# A helical minibinder against ribonuclease P protein component 4

This site on ribonuclease P protein component 4 from Thermoprotei mixes nonpolar side chains with arginines, lysines and exposed backbone, spread over helices, strands and loops. A binder has to cover the greasy patches without stranding the polar groups beside them. All structures and effects on binding described here are computed, and none has been tested by experiment.

Target sequence: MVHLYKQALSRLRKGEKDLARRYIEIIIDISRRTRVKPPRYIKRGFCKKCHIPLIPGLTARVRIQSEGKGSRVVVTCLECGWIKRYMIKARRQES

Starting binder, 92 residues: SIVYDLRDDLYDLRDDYNDARREKARGSKSSRRRAERQFVSILRKAERLLPMYLEAVRRGSRREERLLKRLLDLFVSIVYDSINNIEIIQNQ

Structure prediction before any mutation:
Amino acid sequence: MVHLYKQALSRLRKGEKDLARRYIEIIIDISRRTRVKPPRYIKRGFCKKCHIPLIPGLTARVRIQSEGKGSRVVVTCLECGWIKRYMIKARRQES
Amino acid sequence: SIVYDLRDDLYDLRDDYNDARREKARGSKSSRRRAERQFVSILRKAERLLPMYLEAVRRGSRREERLLKRLLDLFVSIVYDSINNIEIIQNQ
Repeated sequence: MVHLYKQALSRLRKGEKDLARRYIEIIIDISRRTRVKPPRYIKRGFCKKCHIPLIPGLTARVRIQSEGKGSRVVVTCLECGWIKRYMIKARRQES
Repeated sequence: SIVYDLRDDLYDLRDDYNDARREKARGSKSSRRRAERQFVSILRKAERLLPMYLEAVRRGSRREERLLKRLLDLFVSIVYDSINNIEIIQNQ
């Protein structure tokens, strides 16, 4: 899976978006058929909706949003608008 | 060259990432909290590197292809592994 993901990134860097998506779809199919999950950085490194590799600054926007005592990491797919939010919890506020 | 400038900044970010991982591995509550702040700082630094990263990807020569592939892979892994470590710490 790591090799296929690296190929997907290489194709996307050259502007070959459809081919990059196909490599991601192969990773998904292999994972489903073998019951073997990819490493987490690969699993989080593609859009679940359109299967484009999420490259910060190219196909994805990665932002850290601070709100009061908590923060979020927001990953936005610039190709289709899919959003994944990762919560950075504030410290306990029970007083 | 902008590709070599990017390399140097990404290797610095990799060192920061390895430091954060070592801090997390110390295991205490305070060490995990400190590591979480380090991973957040790593994500902010990565966000600031985006213009240089884009420029390097666009301007990189064929001679620099292998280095650019390594840097792309490194950048992506640091970003998403840092997110993963933040979540792990928050679920502990």

The binder meets the target through helices 2 and 3. Each step applies substitutions to the reference, meaning the best design so far, which is initially the starting binder.

## The contact faces of helices 2 and 3

Step 1 is K29R+D81A+I88M. Binder D81 rests against target Y41, binder I88 grazes target R40, and binder K29 has no steady partner. Predicted binding is much weaker. The variant has no reliable modeled placement, and the loss cannot be assigned to one substitution.

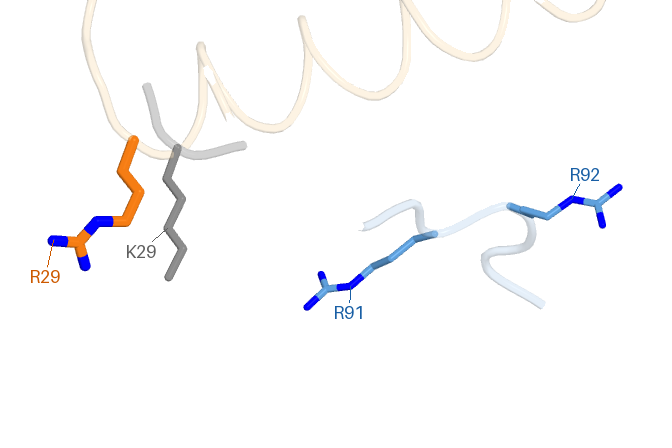
K29R is shown with target R91 and R92, with the old side chain gray, the new one orange and target residues blue. Each close-up shows one of several predicted models, with close polar atoms joined by dashes; the discussion ignores those that don't recur across predictions.

Step 2, R44L+E87Y, replaces an arginine that lies against target I64 and a glutamate that pairs with target R44 and touches target Y86. This is a far poorer predicted binder, with no dependable pose. Tyrosine cannot keep the salt bridge, which may contribute.

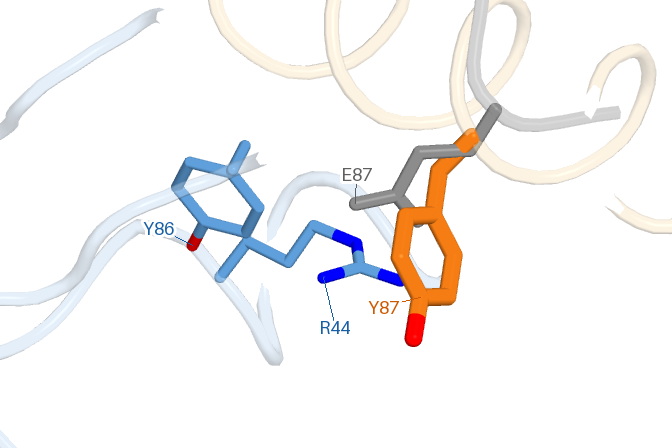
E87Y is shown with target R44 and Y86.

In step 3, Y53M+S77I changes residues touching target L58 and Y41, respectively. Predicted binding is reduced. The complex is too uncertain for contacts to explain why.

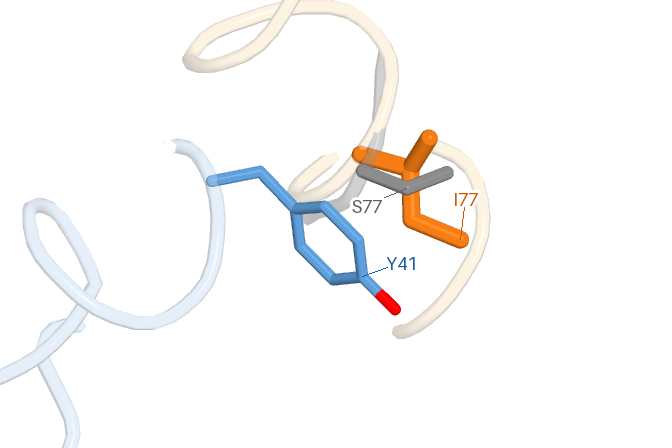
S77I is shown with target Y41.

Step 4, Y53D+L72W, replaces the same tyrosine and a leucine lying against target L9 and I55. The pair is predicted to be very harmful, and no clear pose emerges. A charge beside nonpolar surface and crowding by tryptophan are both plausible causes.

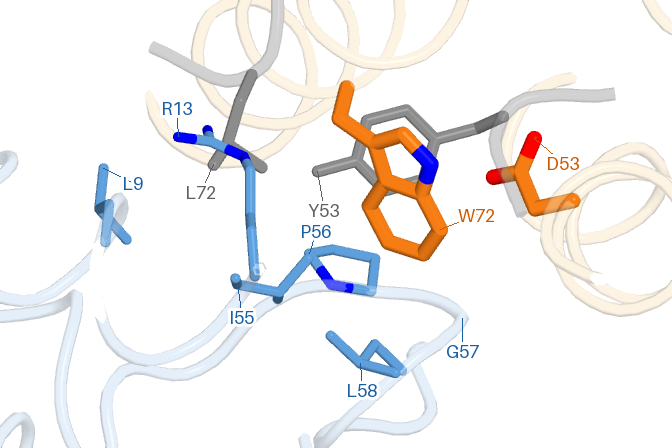
L72W and Y53D are shown with target L9, R13 and I55 through L58.

Step 5 is L43P+R44V+Q90Y. Binder L43 and R44 both touch target I64, and the leucine also reaches target V73. Binder Q90 lies against target I88 and K89, hydrogen bonding to the latter's backbone. Predicted binding is greatly reduced, with no trustworthy placement. Proline may disrupt helix 2, though its effect is not isolated.

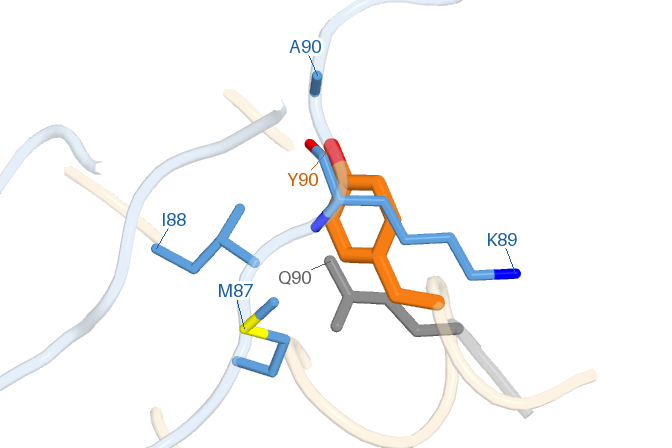
Q90Y is shown with target M87 through A90.

Step 6, D81Y alone, changes the aspartate beside target Y41. Predicted binding is weaker and the pose is uncertain. An aromatic neighbor is evidently not enough to make a ring suitable here.

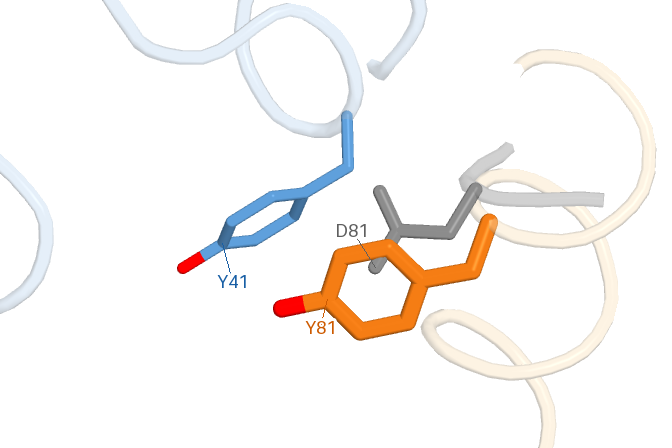
D81Y is shown with target Y41.

Step 7, D81G+E87D, removes that aspartate's side chain and shortens the acid paired with target R44. The result is a poorer predicted binder without a settled pose. Glycine may loosen the helix, or the shorter acid may miss its partner.

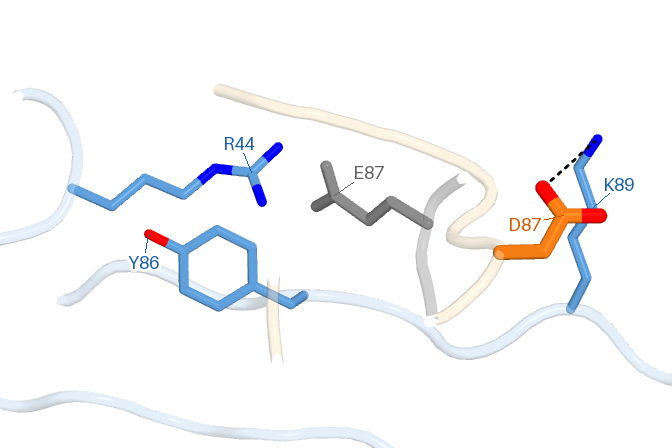
E87D is shown with target R44, Y86 and K89.

## The target's helices

Step 8 applies K69D+S77M to the starting binder, which is still the reference. Binder K69 only brushes target S10, while binder S77 touches target Y41. Predicted binding is much stronger, and both substitutions are carried forward. The aspartate hydrogen bonds to target S10 and forms a salt bridge with target R13, and the methionine keeps the tyrosine contact. Replacing a positive charge with a negative one near an arginine probably helps, although methionine may share the credit.

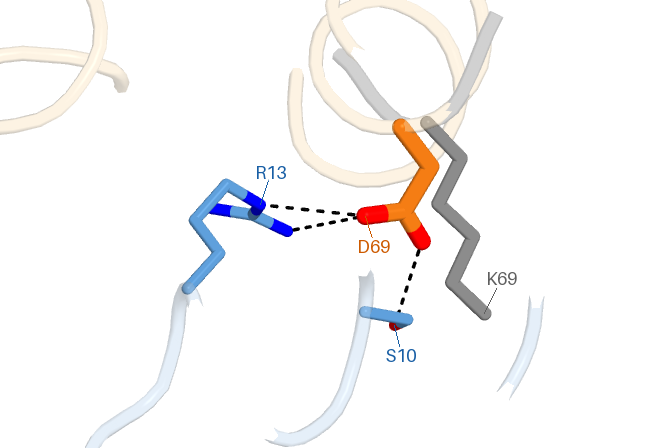
K69D is shown with target S10 and R13.

Step 9, D69N, turns this partner of target S10 and R13 into a neutral amide of similar size. Predicted binding is far weaker, so the reference keeps D69. Asparagine hydrogen bonds to target R13, but the salt bridge and the bond to the serine are gone. Because shape changes so little, the negative charge appears to be what matters.

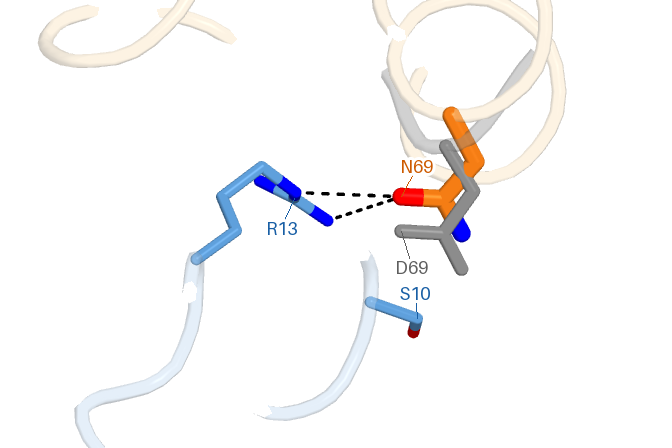
D69N is shown with target S10 and R13.

## The target's C-terminal tail and central surface

Step 10, E36K, reverses the charge of a residue that forms a salt bridge with target R91 in the current reference. The substitution is predicted to be helpful and joins the reference. Lysine pairs with target E94 instead and hydrogen bonds to the backbone of target K89, while binder V40 gains contact with target I88. The tail offers both charges, so the added contacts may be what favors lysine.

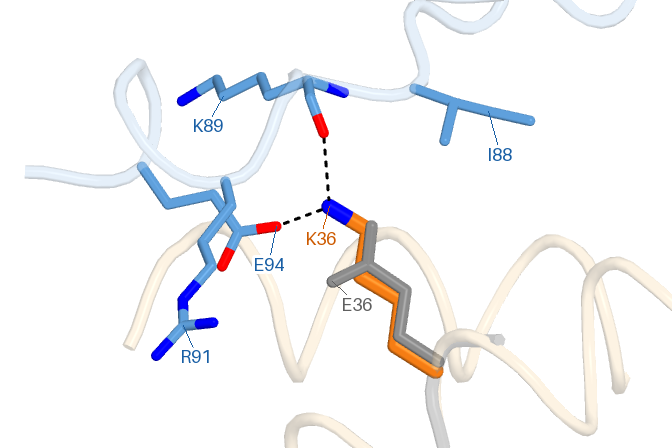
E36K is shown with target I88, K89, R91 and E94.

Step 11 is E65K+V79M. The glutamate lightly contacts target R13 and K14, and the valine sits against target P56. Predicted binding is reduced, and neither substitution is kept. Methionine additionally reaches target V62, but the new lysine lies close to target K14, and binder V57 loses contact with target R13. Repulsion between like charges may outweigh the extra packing.

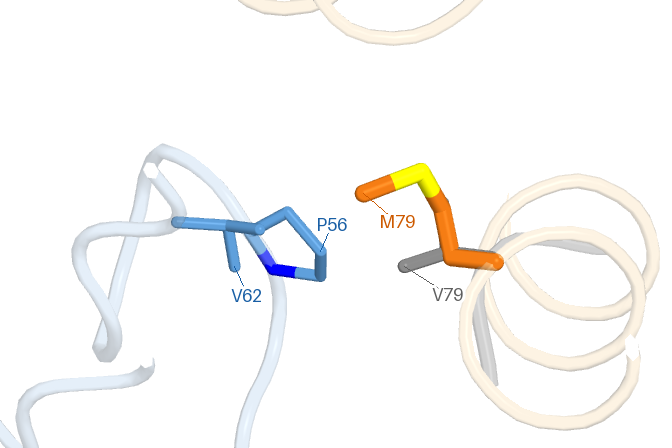
V79M is shown with target P56 and V62.

Step 12, G60V+Q90F, changes a loop glycine with no steady partner and a glutamine now hydrogen bonded to the backbone of target M87 and K89. This is a better predicted binder and becomes the reference. Phenylalanine lies across target M87, I88 and A90, while valine just grazes target R13. The backbone bond from binder K36 shifts to target I88. Nonpolar contact may more than repay the glutamine's lost bonds, but neither substitution is tested alone.

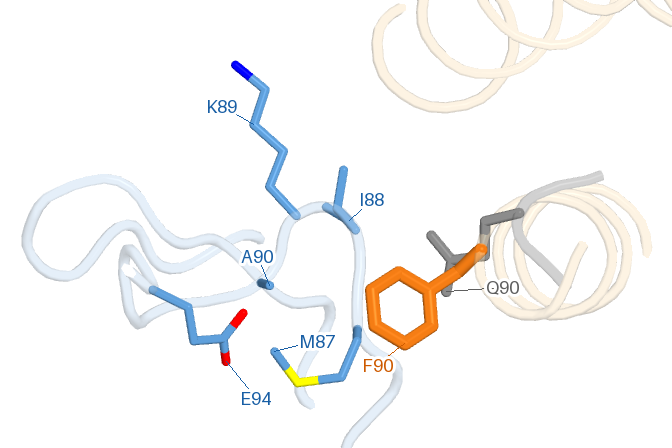
Q90F is shown with target M87 through A90 and E94.

Step 13 is V57A+M77Q+Y80H. The valine touches target R13 and the methionine target Y41. Binder Y80 nestles among target Y41, R44, G45, L54 and P56, hydrogen bonding to the leucine's backbone. Predicted binding is weaker, and the reference stands. Histidine keeps the hydrogen bond but, of that packing, retains only target Y41 and G45. Alanine loses its contact, while glutamine still touches target Y41. The smaller side chains at binder positions 57 and 80 probably leave surface uncovered.

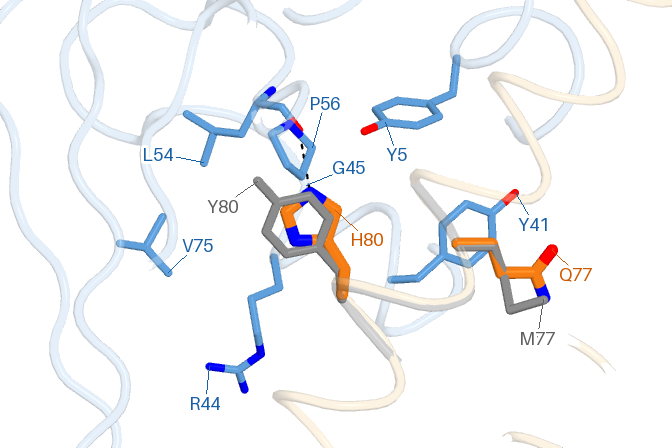
Y80H and M77Q are shown with target residues including Y41, R44, G45, L54 and P56.

In step 14, F75W+M77V+I83F, the original phenylalanine touches target P56, the methionine target Y41, and the isoleucine target V73 and Y86. The combination is predicted to be very harmful and is dropped. No reliable pose is available to explain this, though larger rings could crowd the interface and valine favors helices less than methionine does.

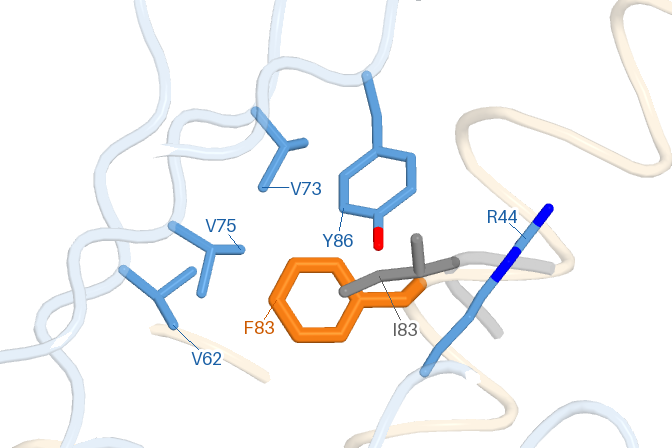
I83F is shown with target R44, V62, V73, V75 and Y86.

Step 15, L50Q+L72T+F90N, makes three nonpolar positions polar. Binder L50 touches target P56 and G57, binder L72 touches target L9, R13 and I55, and binder F90 covers target M87, I88 and A90. Predicted binding is improved, and all three enter the reference.

Glutamine keeps the leucine's contacts, adds target V62, and hydrogen bonds to the backbone of target G57 and V62. Asparagine bonds to the backbone of target M87 and I88. Threonine still touches target L9 and I55, and binder E65 gains a salt bridge with target R13. Amides satisfying exposed backbone are a likely reason for the gain, although the credit cannot be divided.

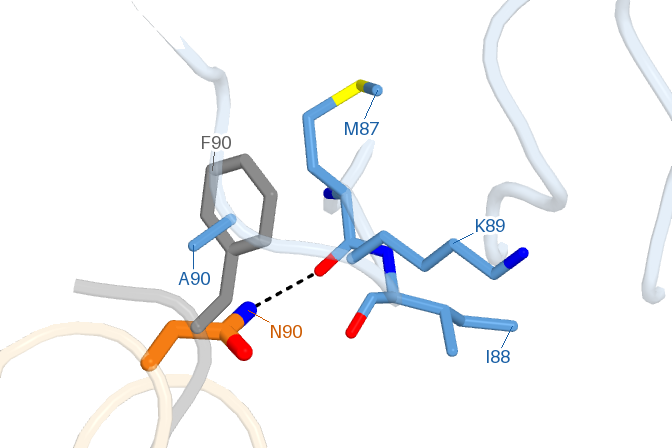
F90N is shown with target M87 through A90.

## The target strand around R63 and I64

Step 16, L43Y+E47D, changes residues resting on target I64 and R63, respectively. Predicted binding is essentially unchanged, and the reference stays. Tyrosine adds target V62 and V73, and aspartate forms a salt bridge with target R63. These contacts do not explain the absence of a gain.

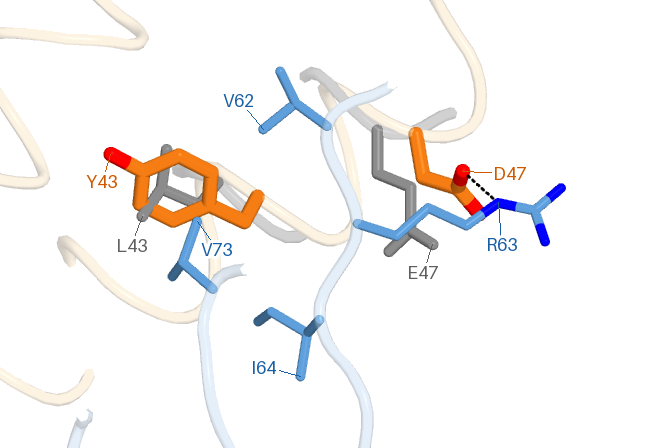
L43Y and E47D are shown with target V62, R63, I64 and V73.

Step 17, R44V+E47D, combines the same shortened acid with replacement of the binder arginine that touches target I64. The pair is predicted to be harmless but is not adopted. Aspartate again pairs with target R63, while valine scarcely reaches target I64. This tolerance is consistent with proline being the main problem in step 5, though the background differs.

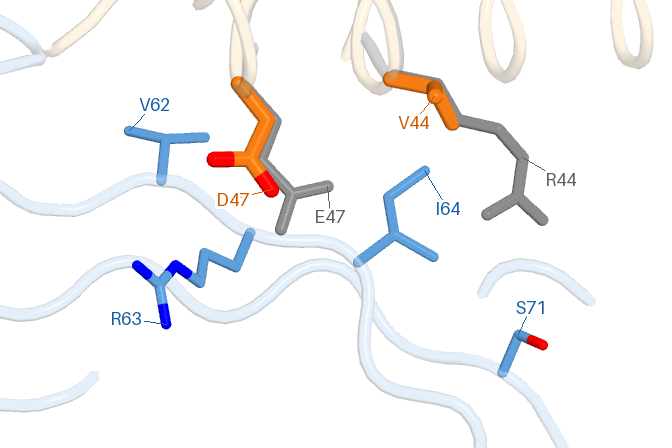
E47D and R44V are shown with target V62, R63, I64 and S71.

Step 18, E47W+L68E, replaces residues lying against target R63 and R13, respectively. Predicted binding is about the same, so the reference is retained. Tryptophan spans target R63 and I64, and the new glutamate touches target R13 without forming a salt bridge. An acid placed near an arginine apparently does not guarantee a benefit.

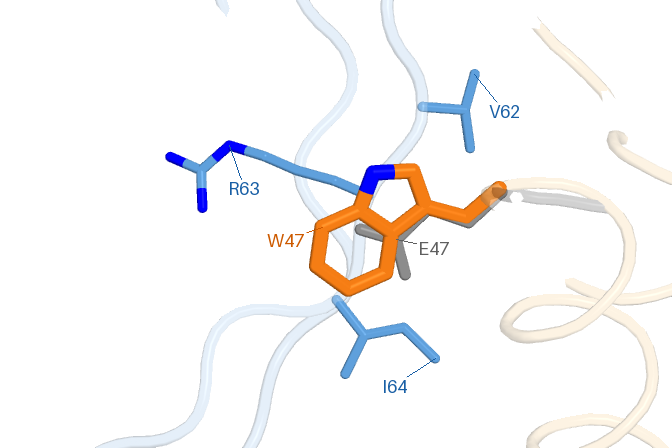
E47W is shown with target V62, R63 and I64.

## The whole interface

The best design is the reference from step 15, which carries E36K+L50Q+G60V+K69D+L72T+S77M+Q90N relative to the start. Its predicted binding is much stronger than the starting binder's, and its interface is modeled with confidence.

Final binder: SIVYDLRDDLYDLRDDYNDARREKARGSKSSRRRAKRQFVSILRKAERLQPMYLEAVRRVSRREERLLDRLTDLFVMIVYDSINNIEIINNQ

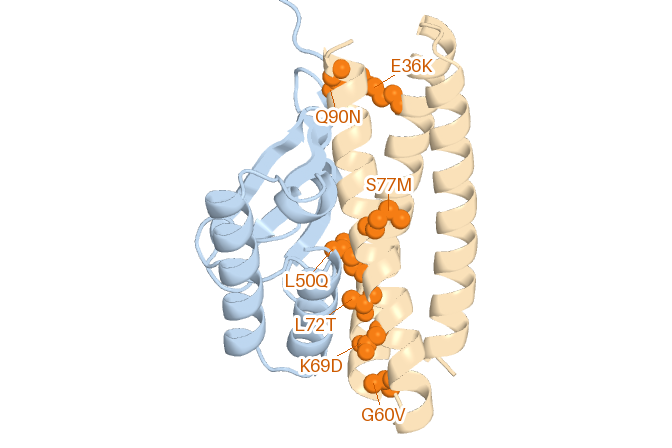
The final complex is shown with the target pale blue, the binder pale orange and side chains that differ from the start as orange spheres.

The predictions most clearly favor an aspartate at binder position 69, facing target S10 and R13, and a lysine at binder position 36, facing the tail's backbone and target E94. Single substitutions support both.

On evidence from combined substitutions, they favor a side chain as large as tyrosine at binder position 80, amid target Y41, R44, L54 and P56. The favored designs surround it with binder F75, V76, M77, V79 and I83, all nonpolar, and keep binder E87 paired with target R44. Amides at binder positions 50 and 90 suit the exposed target backbone, although phenylalanine also fits at 90, and threonine suffices at 72. Binder positions 43, 44, 47 and 68 accept the tested paired replacements in the final background without a predicted gain.

The predictions argue against neutralizing binder D69 or replacing binder D81 with tyrosine. Less certainly, they disfavor a positive charge near target K14, proline within helix 2, replacement of binder Y53, and bulkier rings at binder positions 72, 75 and 83.